Designing a minibinder against a Clostridioides difficile protein

The target is a nucleotidyltransferase domain-containing protein from Clostridioides difficile.

Target sequence: MTKTQQKMIQNVLEFSKRDSRIIGLAISGSYITKSLDEYSDLDFLIVADDKSYEEVIEERLLIVEQFGTLVSAFTGEHVGEPRLIISLYDSPVLHVDFKFTTLDGLLEGLKIQLFSMKKTTA

Starting binder: RLLSKRELLALLFGVKDDDELRAFMRSQTVFDAAGRPYPFDAEAFNEFLDEFLRSYKRRERENGKVSVRELMALFVQYLRRYARAQRAAQ

Predicted structure:
């Protein structure tokens, strides 16, 4: 994992600790599998409490904009994931996916993490 | 080595088949660096992709190979120009 990726993880973690609407944070996919491909994107799962979820979703672009020098962001409706934000940052260049969810999504994310840990390779 | 347009869209946007490609090109919410939405013009976006791929292939021919990091830096550079041009057309 690069210094740039570590910095992004720290930024997102600090946000999640600071914002009382956020009750959980998970990194899914490539990070769990320990892929060291420098292209491997970061996949964050941001878990909001039920009462704040709609507000968090409305603010999703303001939220992801604070983590770096955002160039552009795209939504994931084309792949059936309307809660997905595909973010591209510059200086340094990063490709980061954010999915915003609730507790039910956290439980689904835990299933994915457990499955990925069983498939972790060297 | 050879990056096709379809492979680029799969890599960055998760496009896996023609149905998802049509969905991407037909309706996409795109935001600039300030988080403001701008009109998505699929034809202009496709021309931008062609321009980017020509530049990528030229660099590969001149330098022998282009790393994933260099590819992404070039793509982001072209994407910024595209977003700026779309806003100026208003």
């Amino acid at each position: 994992m690069t210094k740039t990726q570590q910095k992004m993880i720290q930024n997102v973690l600090e946000f999640s600790k600071r914002d009382s609407r956020i009750i959980g944070l998970a990194i899914s996919g490539s990070y769990i599998t320990k892929s060291l491909d420098e292209y491997s994107d970061l996949d964050f799962l941001i878990v909001a409490d039920d009462k704040s979820y709609e507000e968090v979703i409305e603010e999703r672009l303001l939220i992801v904009e604070q983590f770096g020098t955002l160039v552009s962001a795209f939504t994931g409706e084309h792949v059936g994931e309307p809660r997905l934000i595909i973010s591209l940052y510059d200086s340094p260049v990063l490709h980061v996916d954010f999915k915003f969810t609730t507790l039910d999504g956290l439980l689904e994310g835990l299933k994915i993490q457990l499955f990925s840990m069983k498939k972790t390779t060297a | 080595r050879l990056l096709s347009k379809r492979e680029l869209l799969a890599l960055l946007f998760g496009v896996k088949d023609d149905d998802e490609l049509r969905a991407f090109m037909r309706s996409q919410t795109v935001f600039d660096a300030a988080g403001r939405p701008y009109p998505f013009d699929a034809e202009a976006f496709n021309e931008f992709l062609d321009e980017f791929l020509r530049s990528y292939k030229r660099r590969e021919r001149e330098n022998g190979k282009v790393s994933v990091r260099e590819l992404m830096a070039l793509f982001v550079q072209y994407l910024r120009r595209y977003a700026r041009a779309q806003r100026a057309a208003q």

All structures and changes in binding described here are computed predictions, not measurements.

Q: What's the verdict on Glu20→Gln and Arg80→Val in the starting binder?

A: Unfavourable, with weaker predicted binding, so the start remains the parent sequence, the best design so far. Binder Glu20 rests against target Val79, while Arg80, in helix 4, lies on target Val71 and forms a salt bridge with Asp90. The variant cannot be placed reliably, but losing that charge pair is a plausible cost.

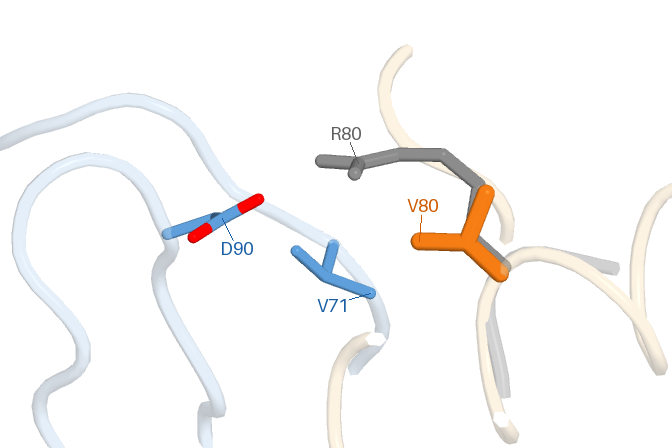
Arg80→Val near target Val71 and Asp90, with the old side chain gray, the new one orange and target residues blue. Here and below, any dashes link polar atoms that lie close in one sampled model; the text goes by what most predictions agree on, which may be fewer bonds.

Q: Will the target be bound less tightly after Leu12→Glu and Phe13→Val?

A: Yes, less tightly, by prediction. In binder helix 1, Leu12 touches target His95, and Phe13 sits against target Phe74 and Ile86. The new contacts are uncertain, though an added charge and a smaller side chain probably suit this largely hydrophobic patch poorly.

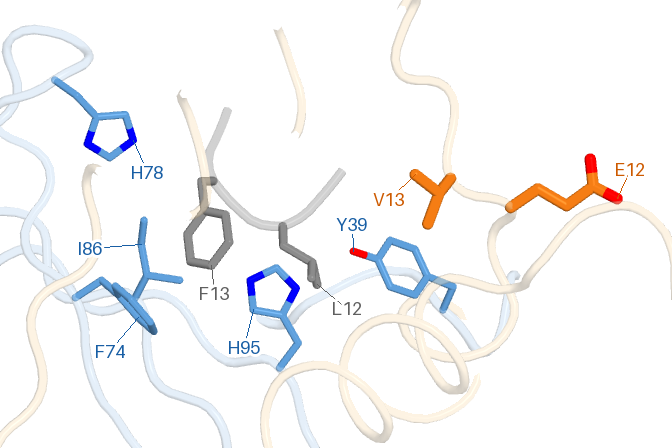
Phe13→Val and Leu12→Glu, overlaid on the parent's pose, with target Phe74, Ile86 and His95.

Q: Do Val68→Arg and Met72→Leu sacrifice binding strength?

A: No, predicted strength improves, and both join the parent sequence. In binder helix 4, Arg68 keeps valine's contact with target Tyr39, while position 72 moves from that tyrosine to target Val93 and His95. Arginine may lie well along the aromatic ring, and leucine may fit its new neighbours snugly, but this trial cannot divide the credit.

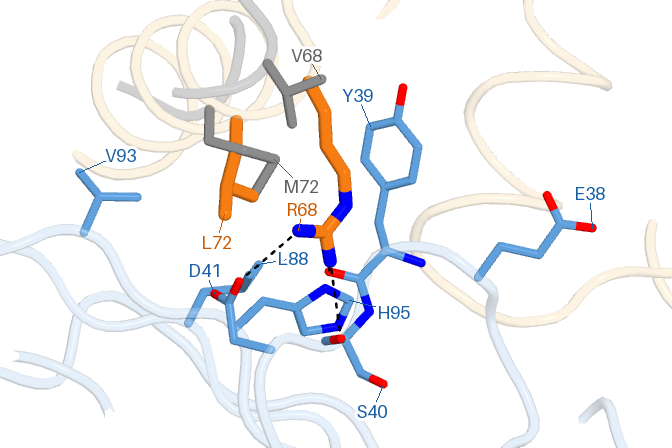
Met72→Leu and Val68→Arg with target Tyr39, Val93 and His95.

Q: What's the verdict on Phe24→Thr and Thr29→Val?

A: Unfavourable, with much weaker predicted binding. Phe24, in binder helix 2, leans on target Phe74 and His78, and Thr29, in strand 1, pairs its backbone with target Thr75. No dependable pose emerges, but threonine is perhaps too short to cover the two rings.

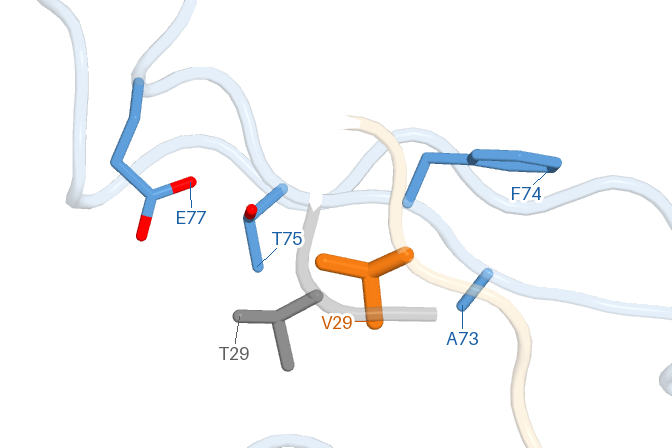
Thr29→Val, overlaid on the parent's pose, with target Ala73, Phe74 and Thr75.

Q: Will the target be held less tightly after Thr29→Val, Phe52→Met and Arg68→Val?

A: Yes, far less tightly in the model. Binder Thr29 pairs with target Thr75 and Arg68 meets target Tyr39, while Phe52, in helix 3, has no consistent target partner. With the variant's placement unresolved, the cost could lie at either contact or within the binder's fold.

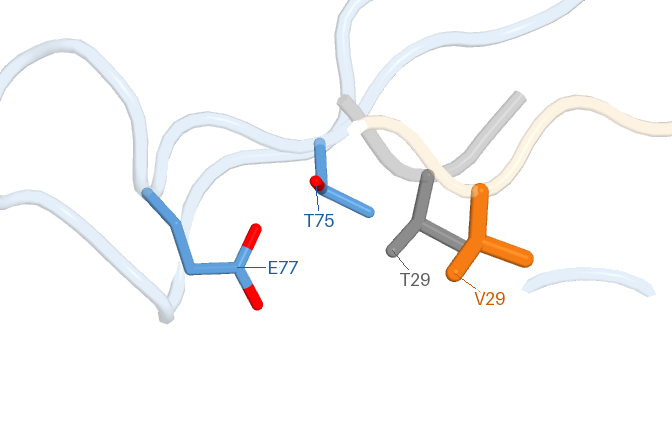
Thr29→Val beside target Thr75 and Glu77.

Q: Do Gln28→Phe, Arg68→Glu and Leu71→Glu sacrifice binding strength?

A: Yes, much of the predicted strength is lost. The binder's loop residue Gln28 hydrogen-bonds to target His78, and Arg68 and Leu71 both touch target Tyr39. The new arrangement is unclear, but phenylalanine's side chain cannot make that bond, and the glutamates may be repelled by the acidic loop around Tyr39.

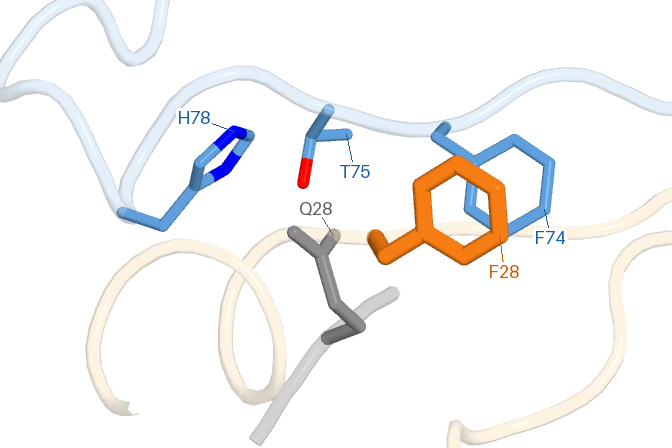
Gln28→Phe, overlaid on the parent's pose, with target Phe74, Thr75 and His78.

Q: What's the verdict on Arg68→Val and Leu72→Arg?

A: Unfavourable: computed binding is far weaker. These substitutions replace the binder's partners for target Tyr39, Val93 and His95, and leave no trustworthy pose. Putting a charge against hydrophobic Val93 may be costly, as may giving up binder Arg68.

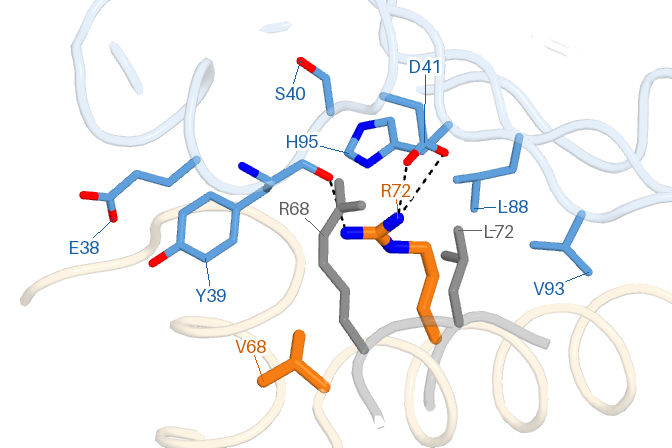
Leu72→Arg and Arg68→Val with target Tyr39, Val93 and His95.

Q: Will the target be bound less tightly after Phe24→Asn and Gly35→Phe?

A: Yes, the predicted hold is far looser. Binder Phe24 covers target Phe74 and His78, whereas Gly35, in strand 2, only grazes target Leu61. The variant's contacts are unknown, but small, polar asparagine probably covers the rings poorly, and replacing glycine could strain the backbone.

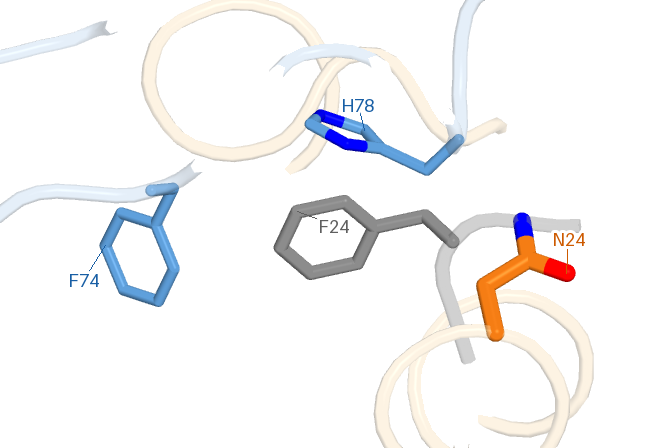
Phe24→Asn beside target Phe74 and His78.

Q: Do Glu20→Gln and Ala23→Ile sacrifice binding strength?

A: No, modelled strength improves, and both helix 2 substitutions are kept. Gln20 trades contact with target Val79 for packing against His78 and a hydrogen bond to its backbone. Ile23 reaches target Glu77 as well as His78, which alanine already touches. Together these gains seem to outweigh the loss of binder Gln28's bond to His78. They also make Arg80→Val the likelier problem in the first trial.

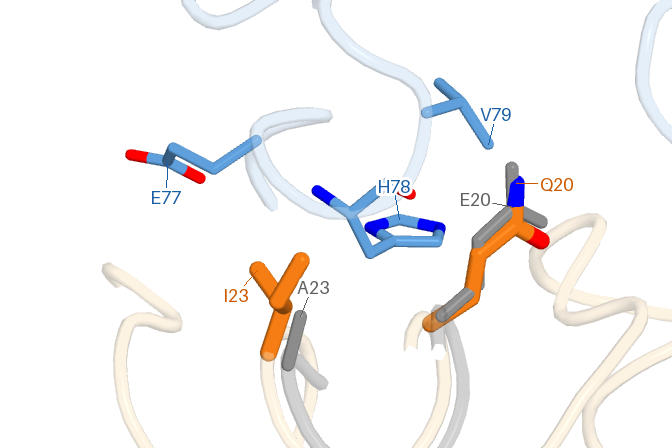
Glu20→Gln and Ala23→Ile with target Glu77, His78 and Val79.

Q: What's the verdict on Phe13→Leu, Gln28→Met and Asn63→Gln?

A: Unfavourable, with a large predicted loss. Binder Phe13 nestles against target Phe74 and Ile86, Gln28 now touches target Phe74 and hydrogen-bonds to Thr75, and Asn63 in helix 3 makes no lasting contact. The variant has no well-defined pose, but leucine may fill the space less well than an aromatic ring.

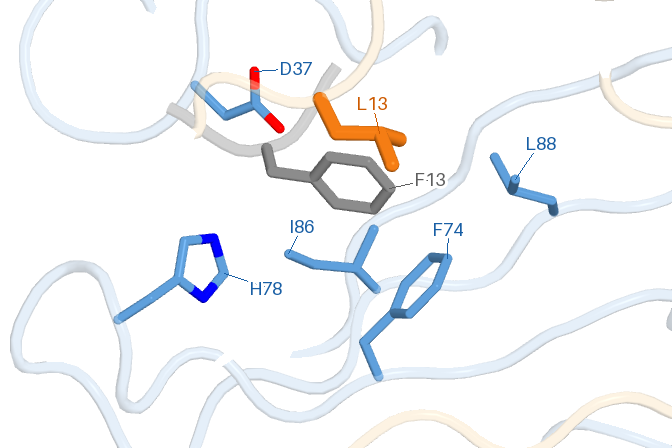
Phe13→Leu among target Phe74, His78, Ile86 and Leu88.

Q: Will the target be bound less tightly after Pro37→Arg?

A: No, it is predicted to be bound more tightly, and Arg37 enters the parent sequence. Proline, in binder strand 2, has no stable target contact, whereas arginine reaches target Leu61, presumably thanks to its length. Elsewhere, binder Leu11 gains a backbone hydrogen bond with target Glu38 and binder Val30 leaves target Phe74, so the benefit may be partly indirect.

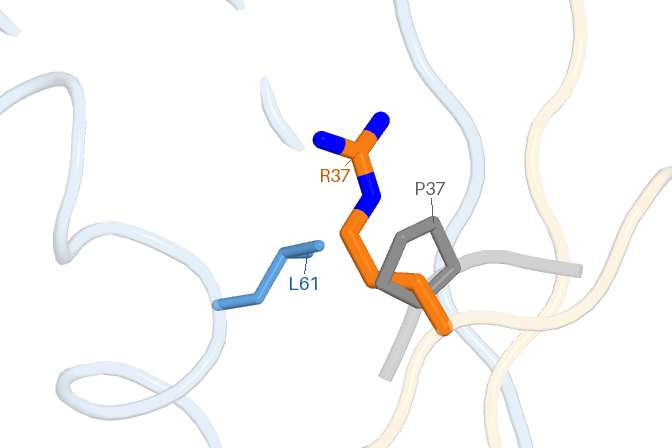
Pro37→Arg beside target Leu61.

Q: Do Phe13→Gln and Ile23→Asp sacrifice binding strength?

A: Yes, computed strength falls steeply. Binder Phe13 sits among target Phe74, Ile86 and Leu88, and Ile23 lies against target Glu77 and His78. Although the new contacts cannot be read, glutamine is probably too polar for that hydrophobic cluster, and aspartate may repel Glu77.

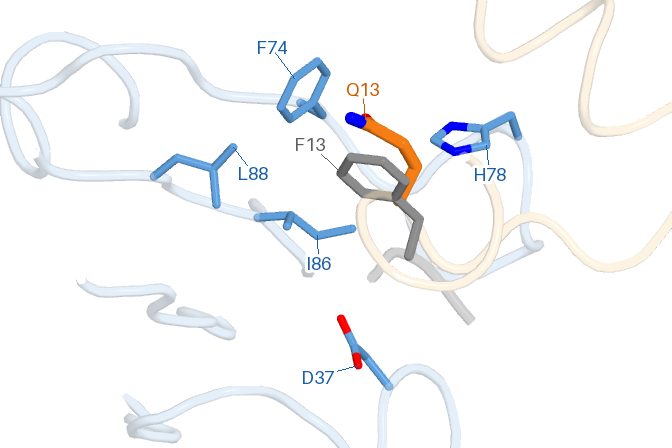
Phe13→Gln among target Phe74, Ile86 and Leu88.

Q: What's the verdict on Phe24→Met, Gln28→Met and Arg37→Pro?

A: Favourable: predicted binding improves, and all three carry forward. Met24 keeps the contacts with target Phe74 and His78. Met28 stays on Phe74 but drops the hydrogen bond to target Thr75's backbone, which binder Ser27 now supplies while also touching Phe74. Binder Phe13 gains target His95, Pro37 gives up target Leu61, and binder Leu11 loses its backbone bonds to target Glu38 and Tyr39. The flexible methionines may let the binder settle around Phe74, though no substitution is isolated.

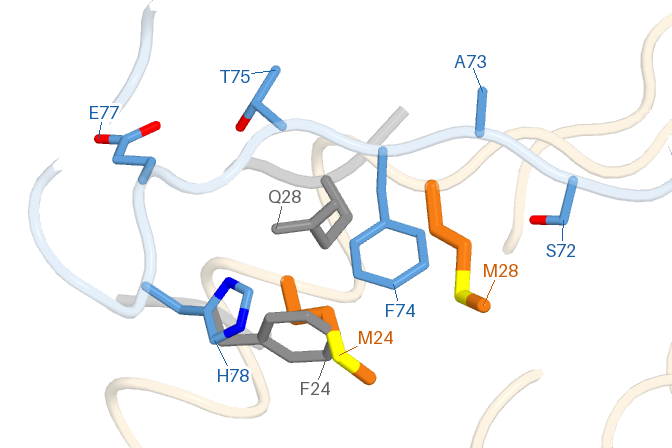
Gln28→Met and Phe24→Met with target Phe74, Thr75 and His78.

Q: Will the target be held less tightly after Met24→Phe and Ala42→Asp?

A: Yes, far less tightly, according to the prediction. Either residue at binder position 24 touches target Phe74 and His78, and neither at 42, in helix 3, steadily meets the target. The contacts do not explain this loss.

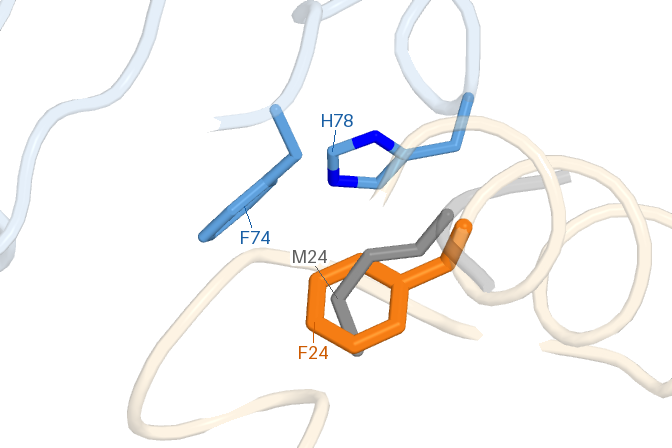
Met24→Phe beside target Phe74 and His78.

Q: Do Phe31→Leu and Arg69→Gln sacrifice binding strength?

A: Yes, a great deal of predicted strength. In binder strand 1, Leu31 retains target Leu70 and the backbone pairing with Val71, but exchanges Ser72 for Glu65. In helix 4, Arg69's salt bridge with target Asp41 dwindles to a glancing touch from neutral glutamine. Losing the charge pair, the ring or both could be responsible.

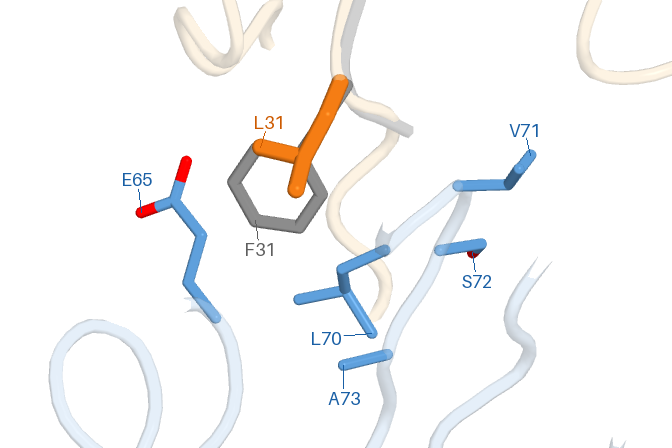
Phe31→Leu with target Glu65, Leu70, Val71 and Ser72.

Q: What's the verdict on Thr29→Val and Phe31→Leu?

A: Unfavourable, with far weaker modelled binding. Binder Thr29 now makes backbone hydrogen bonds with target Ser72 and Ala73, and valine preserves them. Leu31 again swaps target Ser72 for Glu65. Since the strand pairing survives, the side chains probably matter, though neither substitution is tested alone.

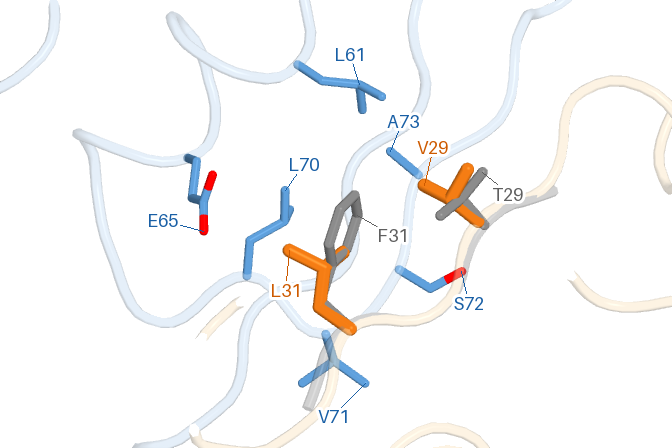
Phe31→Leu and Thr29→Val with target Glu65, Val71, Ser72 and Ala73.

The best design comes from the thirteenth trial and is predicted to bind far better than the start. It carries Glu20→Gln, Ala23→Ile, Phe24→Met, Gln28→Met, Val68→Arg and Met72→Leu.

Final binder: RLLSKRELLALLFGVKDDDQLRIMMRSMTVFDAAGRPYPFDAEAFNEFLDEFLRSYKRRERENGKVSRRELLALFVQYLRRYARAQRAAQ

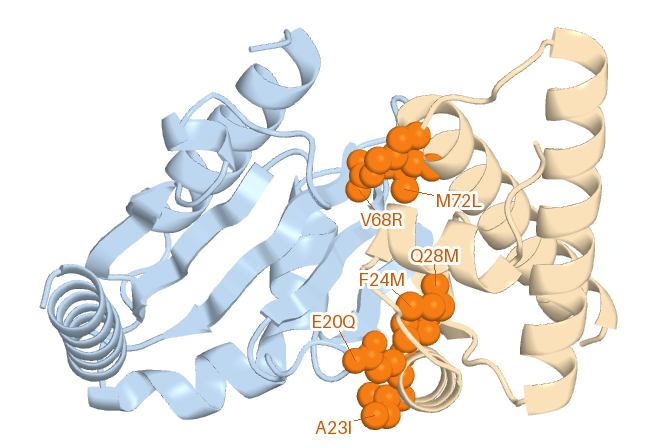
The final complex, with the target pale blue, the binder pale orange and side chains that differ from the start as orange spheres.

The predictions favour hydrophobic cover around target Phe74 and His78: an aromatic ring at binder position 13, isoleucine at 23 and flexible methionines at 24 and 28, edged by hydrogen bonds from Gln20 and Ser27. Along the target strand from Val71 to Ala73, they favour backbone pairing with binder Thr29 and Phe31 retained.

In binder helix 4, the preferred design sets nonpolar Leu72, Phe75, Val76 and Leu79 against the patch formed by target Val71, Leu88 and Val93. Its arginines at 68, 69 and 80 meet target Tyr39, Asp41 and Asp90, respectively.

The predictions argue against shrinking binder Phe13, placing short polar residues at 24 or a charge at 72, removing those arginines, and adding acids near target Glu77 or the Tyr39 loop. Each of these cautions is inferred from substitutions made in combination.